User: My target is a bacterial protein containing a nitrile hydratase beta subunit domain: MKYKNGDVVLVRVDSPVHHYRTPTYVQGKRGQVKVCHGAFPNPESLAHGGSGLPLKPLYQVEFDQTEIWASYKGPPTDKILVDIYEHWLNPAA

My starting binder is a nanobody: EVQLVESGGGLVQPGRSLTLSCAASGFIFSNSFMGWYRQAPGKQRELVAAINSKGIIYADSVKGRFTISRDNAKNSIYLQMNSLRPEDTALYYCAILNFYYDDDGYFSTGIYWGQGTQVTVSS

Folding the sequences together gives this model.
Amino acid sequence: MKYKNGDVVLVRVDSPVHHYRTPTYVQGKRGQVKVCHGAFPNPESLAHGGSGLPLKPLYQVEFDQTEIWASYKGPPTDKILVDIYEHWLNPAA
Amino acid sequence: EVQLVESGGGLVQPGRSLTLSCAASGFIFSNSFMGWYRQAPGKQRELVAAINSKGIIYADSVKGRFTISRDNAKNSIYLQMNSLRPEDTALYYCAILNFYYDDDGYFSTGIYWGQGTQVTVSS
């Protein structure tokens, strides 16, 4: 496990040949790891008809809605939780 | 709302067999991945077996002894556990990873867990 609860992470901005990535609205955004769910099947492997091996760590990552949307009109303390695989994350600092 | 109900756990002697069942409700399984995880005391939760429309995964420690199967009509998965060993003792959880593609290769995760069913293998 590369990340722990409380770590600040930056979501990759992919231009992938293979079409399988994190949700577009979180790409390039900073969030905080809340929990590690454990290892789950690799979505790139599954997308290409593979077995999902090797398993990859999956994290619940919390984002400020104001980080996600530049013109967010809700309360500035609003959060969103998104599950993101380790290989789609980089350290933020 | 997705709900998962596990059953079939128990206390058994080494070398015996058990079948675990997991019934899911309120869920669409187009690309979903369903699986069994287990957690022994003091250890991290680990994958045991998983299945989707593309194939089946087993942990190395259970290959040849455990078999996962899926009944789409009943929204259920099963784990046949043969030749049980003391090291298989754990709380076994059913899990669903909800997974979707669009024409841009988009991925959306929802993870749902059952409450777990205890398997104890002791002499």

Where do they meet?

Expert: The binder's framework and CDR3 gather around target Phe40, with binder Tyr37, Leu97, Ile111 and Trp113 against its ring. CDR1 reaches target Pro41 and Leu46, CDR2 meets target Leu53, and CDR3 extends over target Pro43 and Ala47 to Arg21. Numbering is sequential along each chain, with no antibody scheme. All structures and effects here come from computation, not from experiment.

User: What does F33R/Y101F do, in CDR1 and CDR3?

Expert: It is predicted to impair binding, so the parent sequence, meaning the best design so far, stays. Binder Phe33 lies against target Pro41 and Leu46, and Tyr101 hydrogen-bonds to the backbone of target Ala47. A charge may suit the former, nonpolar patch poorly, but the new design cannot be placed reliably, and neither edit can be singled out.

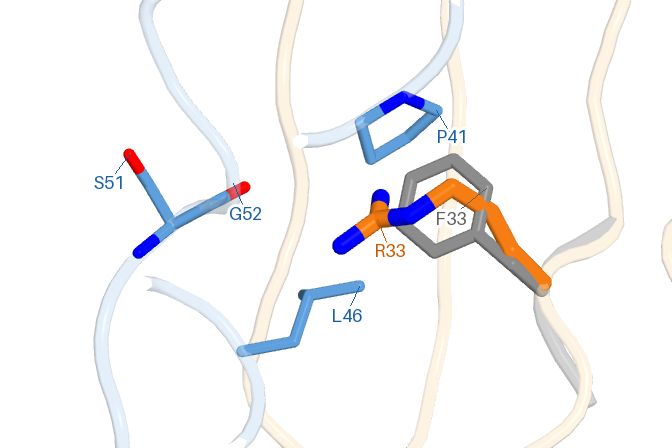
F33R laid onto the parent's pose near target Pro41 and Leu46, with the old side chain gray, the new one orange and target residues blue. The close-ups each come from a single predicted structure, whose polar contacts are dashed; the description keeps to bonds found in a majority of the models.

User: And I57L/I111L, in CDR2 and CDR3?

Expert: Computed binding is about level, and the edits are not kept. Binder Leu57 adds target Leu55 to its Leu53 contact, while Leu111 keeps target His37 and Phe40 but loses Leu58. Elsewhere, binder Tyr106 gains target Arg21 and Thr24, and Phe33 leaves target Leu46. The gains and losses may cancel.

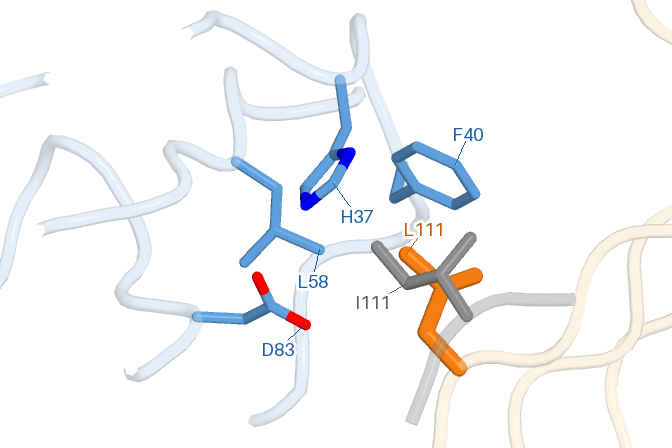
I111L beside target His37, Phe40 and Leu58.

User: What about Y101R/G105D, both in CDR3?

Expert: The pair is predicted to be tolerated, without a gain, so the parent sequence stands. Binder Arg101 gives up the tyrosine's hold on target Ala47 and finds no lasting partner. Binder Asp105 forms a salt bridge with target Arg21, which glycine only grazes, perhaps offsetting that loss.

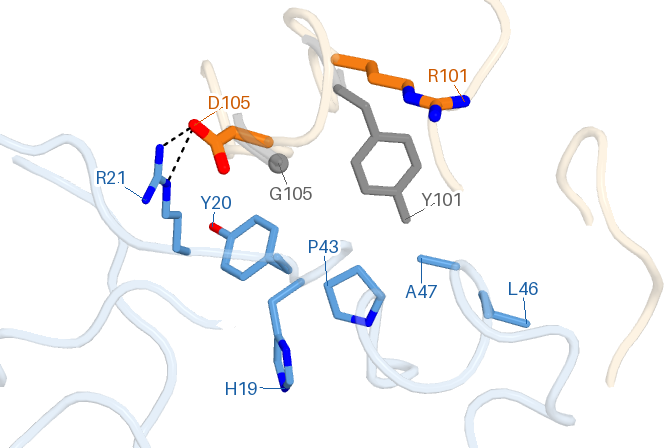
Y101R/G105D near target Arg21, Pro43 and Ala47.

User: How does L97A, at the base of CDR3, fare?

Expert: This design is a better predicted binder and becomes the parent sequence. Alanine still touches target Phe40. Binder Phe99 gains target Pro41 and binder Tyr106 gains target Arg21 and Thr24, although Phe33 loses target Leu46. A smaller side chain may let the loop settle more closely.

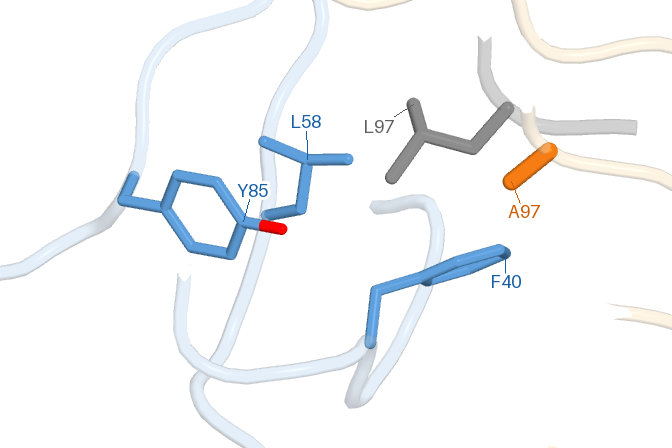
L97A beside target Phe40, Leu58 and Tyr85.

User: What happens with F33M in CDR1?

Expert: Computed binding goes down, so Phe33 stays. Both side chains meet target Phe40 and Pro41, and the accompanying changes in CDR3 are mixed, so the contacts do not explain the drop. A rigid ring may simply fit better than flexible methionine.

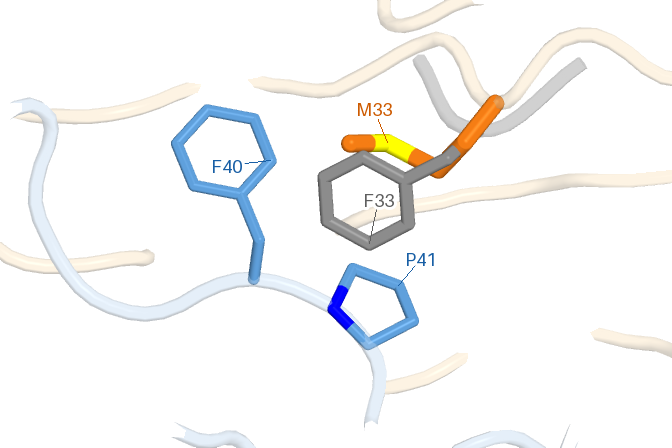
F33M next to target Phe40 and Pro41.

User: And I57N in CDR2?

Expert: The predicted effect is neutral, and the edit is not adopted. Asparagine rests against target Leu53 as isoleucine does, suggesting that this position need not be hydrophobic.

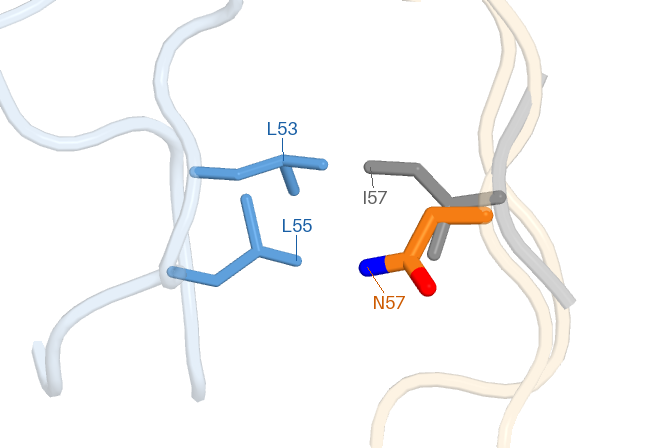
I57N near target Leu53 and Leu55.

User: What does G105D/F107Y do in CDR3?

Expert: It is predicted to be damaging and is dropped. In the parent sequence, binder Gly105 and Phe107 both form backbone hydrogen bonds with target Arg21, and the ring nestles among target Tyr20, Pro43, Tyr85 and Trp88. With the edits the pose shifts, Asp105 only brushes target Arg21, and Tyr107 has no stable contact. The added hydroxyl may not fit, or the loop may miss glycine's flexibility.

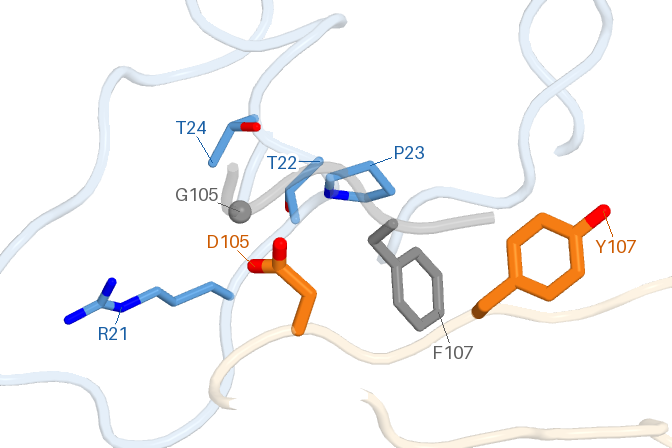
G105D/F107Y near target Arg21, Thr22, Pro23 and Thr24, with the old binder laid onto the new pose.

User: How about Y101F/Y106R in the same loop?

Expert: Computed binding goes up sharply, making this the parent sequence. Binder Phe101 keeps target Ala47 and trades Tyr20 for Pro43 and Leu46, a nonpolar patch suited to a ring without a hydroxyl. Binder Arg106 retains the tyrosine's contacts with target Arg21, Pro23 and Thr24, adding a salt bridge to Asp14 and hydrogen bonds to the backbones of Tyr20 and Thr22. Arginine's charged, donor-rich tip suits such a cluster of oxygens. Either edit, or both, could drive the gain.

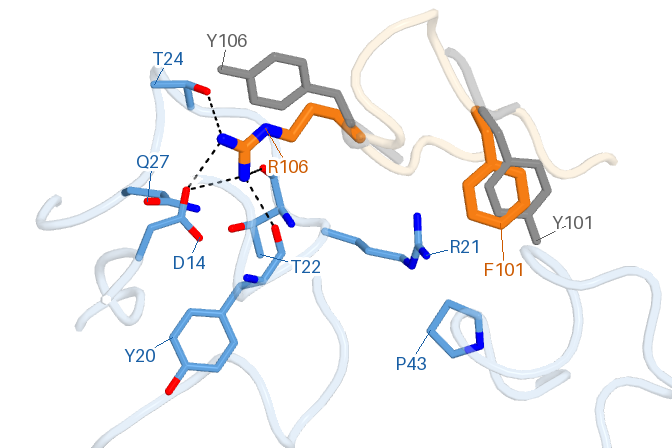
Y101F/Y106R with target Asp14, Tyr20, Thr22, Thr24 and Pro43.

User: What about I57E/G105D, in CDR2 and CDR3?

Expert: Predicted binding is essentially unchanged, and the parent sequence stays. Binder Glu57 exchanges target Leu53 for Pro54 and hydrogen-bonds to the backbone of Leu55. Binder Asp105 replaces glycine's backbone hydrogen bond to target Arg21 with a salt bridge.

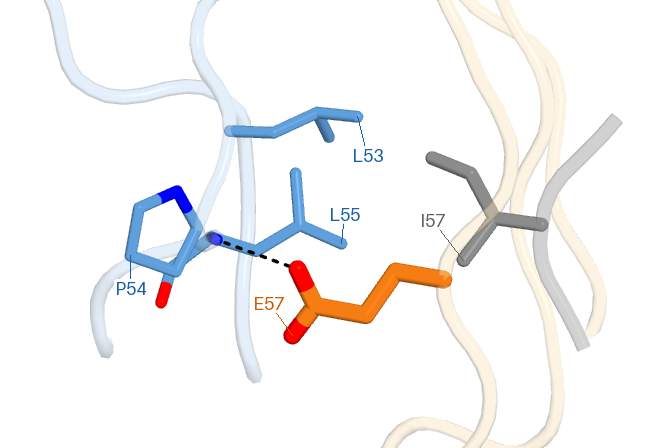
I57E beside target Leu53, Pro54 and Leu55.

User: And G105D alone?

Expert: The predicted effect is negative, so Gly105 remains. Aspartate lies against target His19, with neither the backbone hydrogen bond nor a salt bridge to target Arg21. Comparison with the previous design suggests that Glu57 makes up for a cost of Asp105 there.

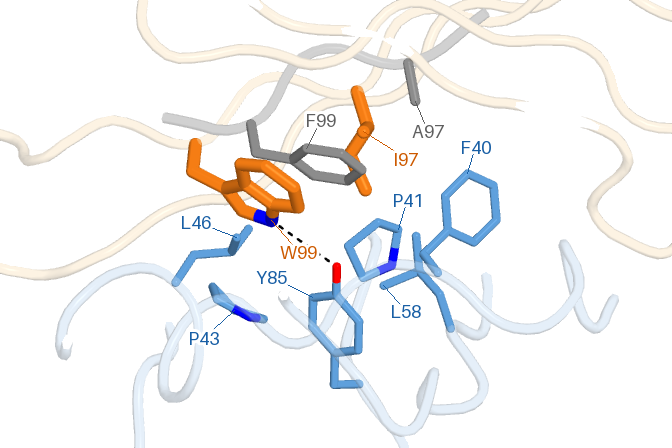
A97I/F99W near target Phe40, Pro41 and Leu46.

User: How does A97I/F99W, in CDR3, compare with the same parent sequence?

Expert: It is a far poorer predicted binder and is discarded. Binder Ala97 touches target Phe40, and binder Phe99 covers target Phe40, Pro41 and Leu46. Enlarging both leaves no trustworthy model of the complex. Crowding is plausible, given L97A, but the two effects cannot be separated.

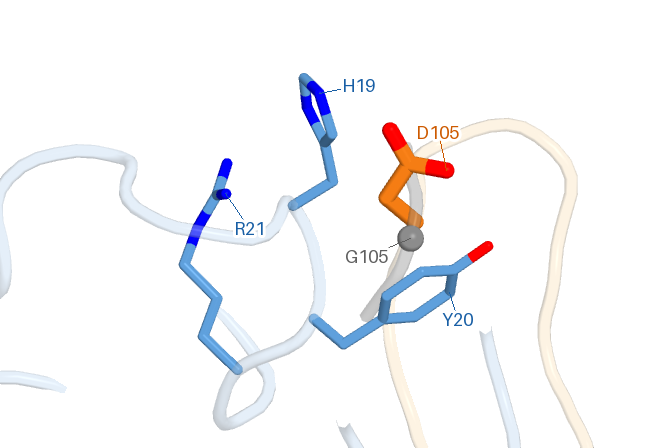
G105D near target His19, Tyr20 and Arg21.

User: What does K54S/F101Y do, in CDR2 and CDR3?

Expert: It is predicted to impair binding severely and is not kept. Binder Ser54 touches target Ser51, which lysine only skims. Binder Tyr101 hydrogen-bonds to the backbone of target Pro43 and keeps Ala47, but loses the ring's packing against Pro43 and Leu46. That loss may matter, though Ser54 could also contribute.

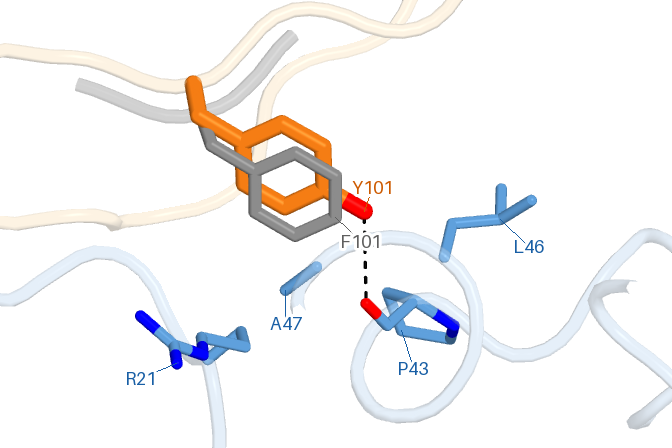
F101Y beside target Pro43, Leu46 and Ala47.

User: And F33I/K54Q, in CDR1 and CDR2?

Expert: Computed binding goes down steeply, leaving the parent sequence in place. There, binder Phe33 sits against target Phe40 and Pro41, while Lys54 is at the fringe of the interface. The new design has no dependable pose, so attributing the drop to the lost ring is only an inference, though it agrees with F33M.

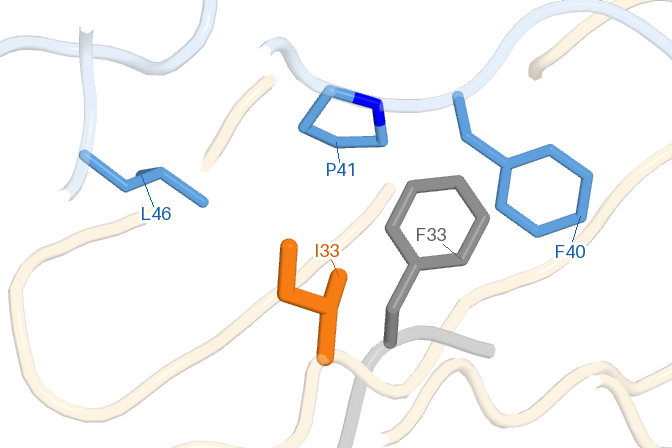
F33I near target Phe40, Pro41 and Leu46.

User: How does D104Y in CDR3 fare?

Expert: This is a poorer predicted binder, so Asp104 stays. Neither residue holds a lasting contact with the target, but binder Arg106 loses target Pro23 and its hydrogen bond to the backbone of target Thr22. The effect may be indirect, through the loop's shape.

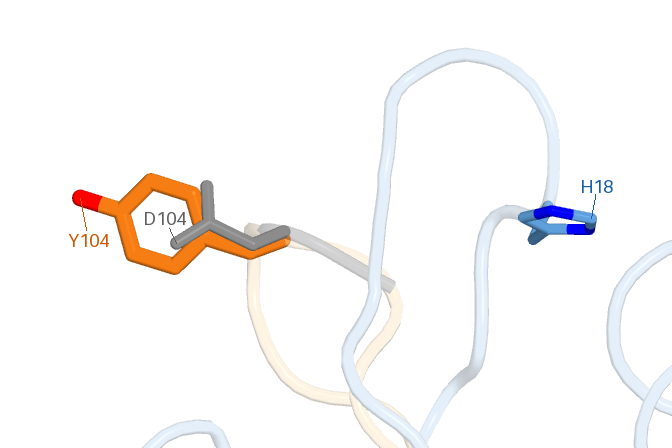
D104Y with target His18.

User: What about I57E/T109I, in CDR2 and CDR3?

Expert: The pair is predicted to be advantageous and joins the parent sequence. Binder Glu57 again leaves target Leu53 for Pro54 and bonds to the Leu55 backbone. Binder Ile109 gives up threonine's hydrogen bond to target Asp83 and instead presses against Phe40, Leu58 and Asp83. The backbone bond and the added nonpolar surface may both help.

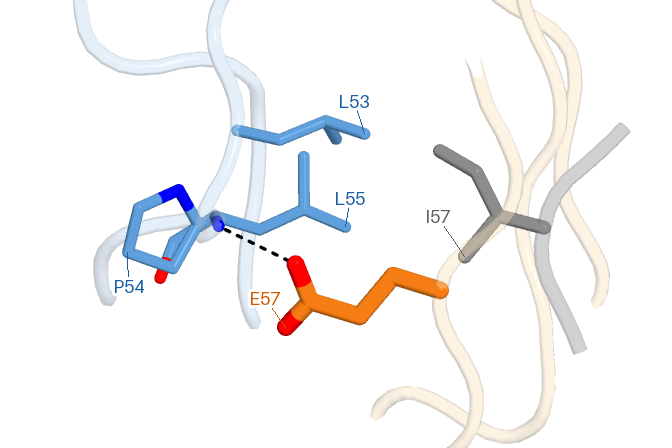
I57E alongside target Leu53, Pro54 and Leu55.

User: What happens with R106W in CDR3?

Expert: The predicted effect is negative, and Arg106 is retained. Tryptophan rests on target Pro23 but loses the salt bridge to Asp14 and the hydrogen bonds to Tyr20, Thr22 and Thr24. This site appears to prefer charge and hydrogen-bond donors to aromatic bulk.

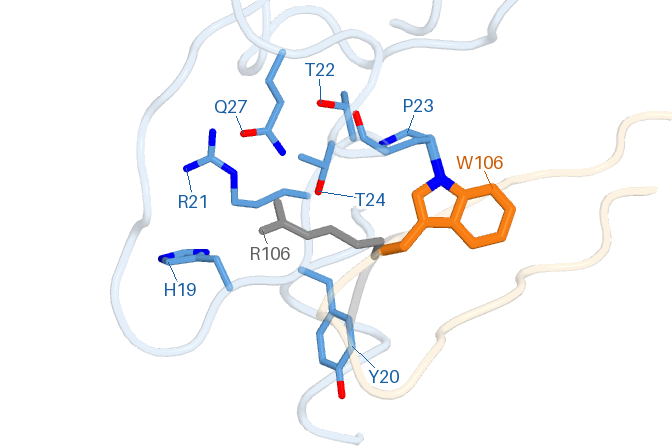
R106W among target Tyr20, Thr22, Pro23 and Thr24.

User: And F107L/I111L, also in CDR3?

Expert: It is predicted to be highly damaging and is dropped. Binder Leu107 touches target Tyr20, Pro43 and Ala47 but loses Tyr85, Trp88 and the backbone bond with Arg21. Binder Phe101 also lets go of target Pro43 and Leu46. Leu111 keeps target His37 and Phe40 and appears in an earlier neutral pair, so F107L is the likelier cause, though it is not isolated.

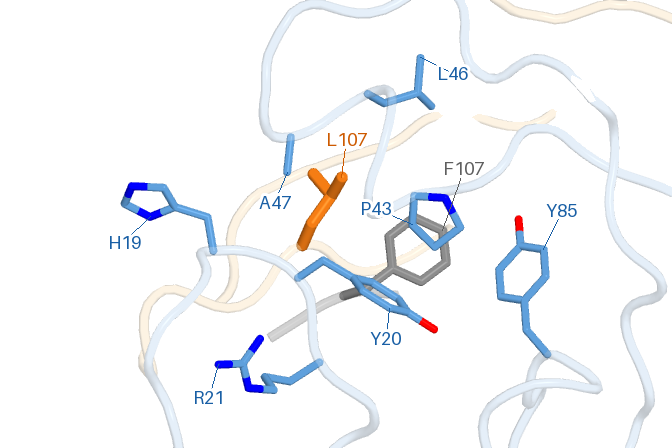
F107L near target Arg21, Pro43, Ala47 and Tyr85.

User: Which design is best overall?

Expert: The one carrying I57E/L97A/Y101F/Y106R/T109I, a far better predicted binder than the start, with a confidently modelled interface: EVQLVESGGGLVQPGRSLTLSCAASGFIFSNSFMGWYRQAPGKQRELVAAINSKGIEYADSVKGRFTISRDNAKNSIYLQMNSLRPEDTALYYCAIANFYFDDDGRFSIGIYWGQGTQVTVSS

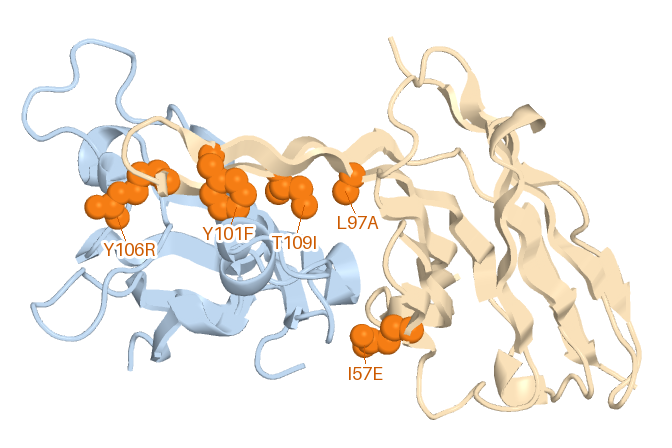
The whole final complex, with the target pale blue, the binder pale orange and side chains that differ from the start as orange spheres.

User: What does this target want from a binder?

Expert: The predictions favor a snug nonpolar cover over target Phe40, formed by binder Phe33, Tyr37, Ile109, Ile111 and Trp113, with a small Ala97 among them. They favor binder Phe99 and Phe101 over target Pro41, Pro43 and Leu46, and binder Phe107 against target Tyr85 and Trp88. The polar anchors are binder Arg106, at target Asp14 and the nearby loop backbone, and the backbones of binder Gly105 and Phe107, at target Arg21. Binder position 57 is permissive, with glutamate able to reach the backbone of target Leu55.

They disfavor removing the ring at binder position 33, tyrosine at 104, aspartate alone at 105 and tryptophan at 106. On the less certain evidence of paired edits, they also argue against enlarging 97 and 99 together, restoring the hydroxyl at 101 and replacing Phe107.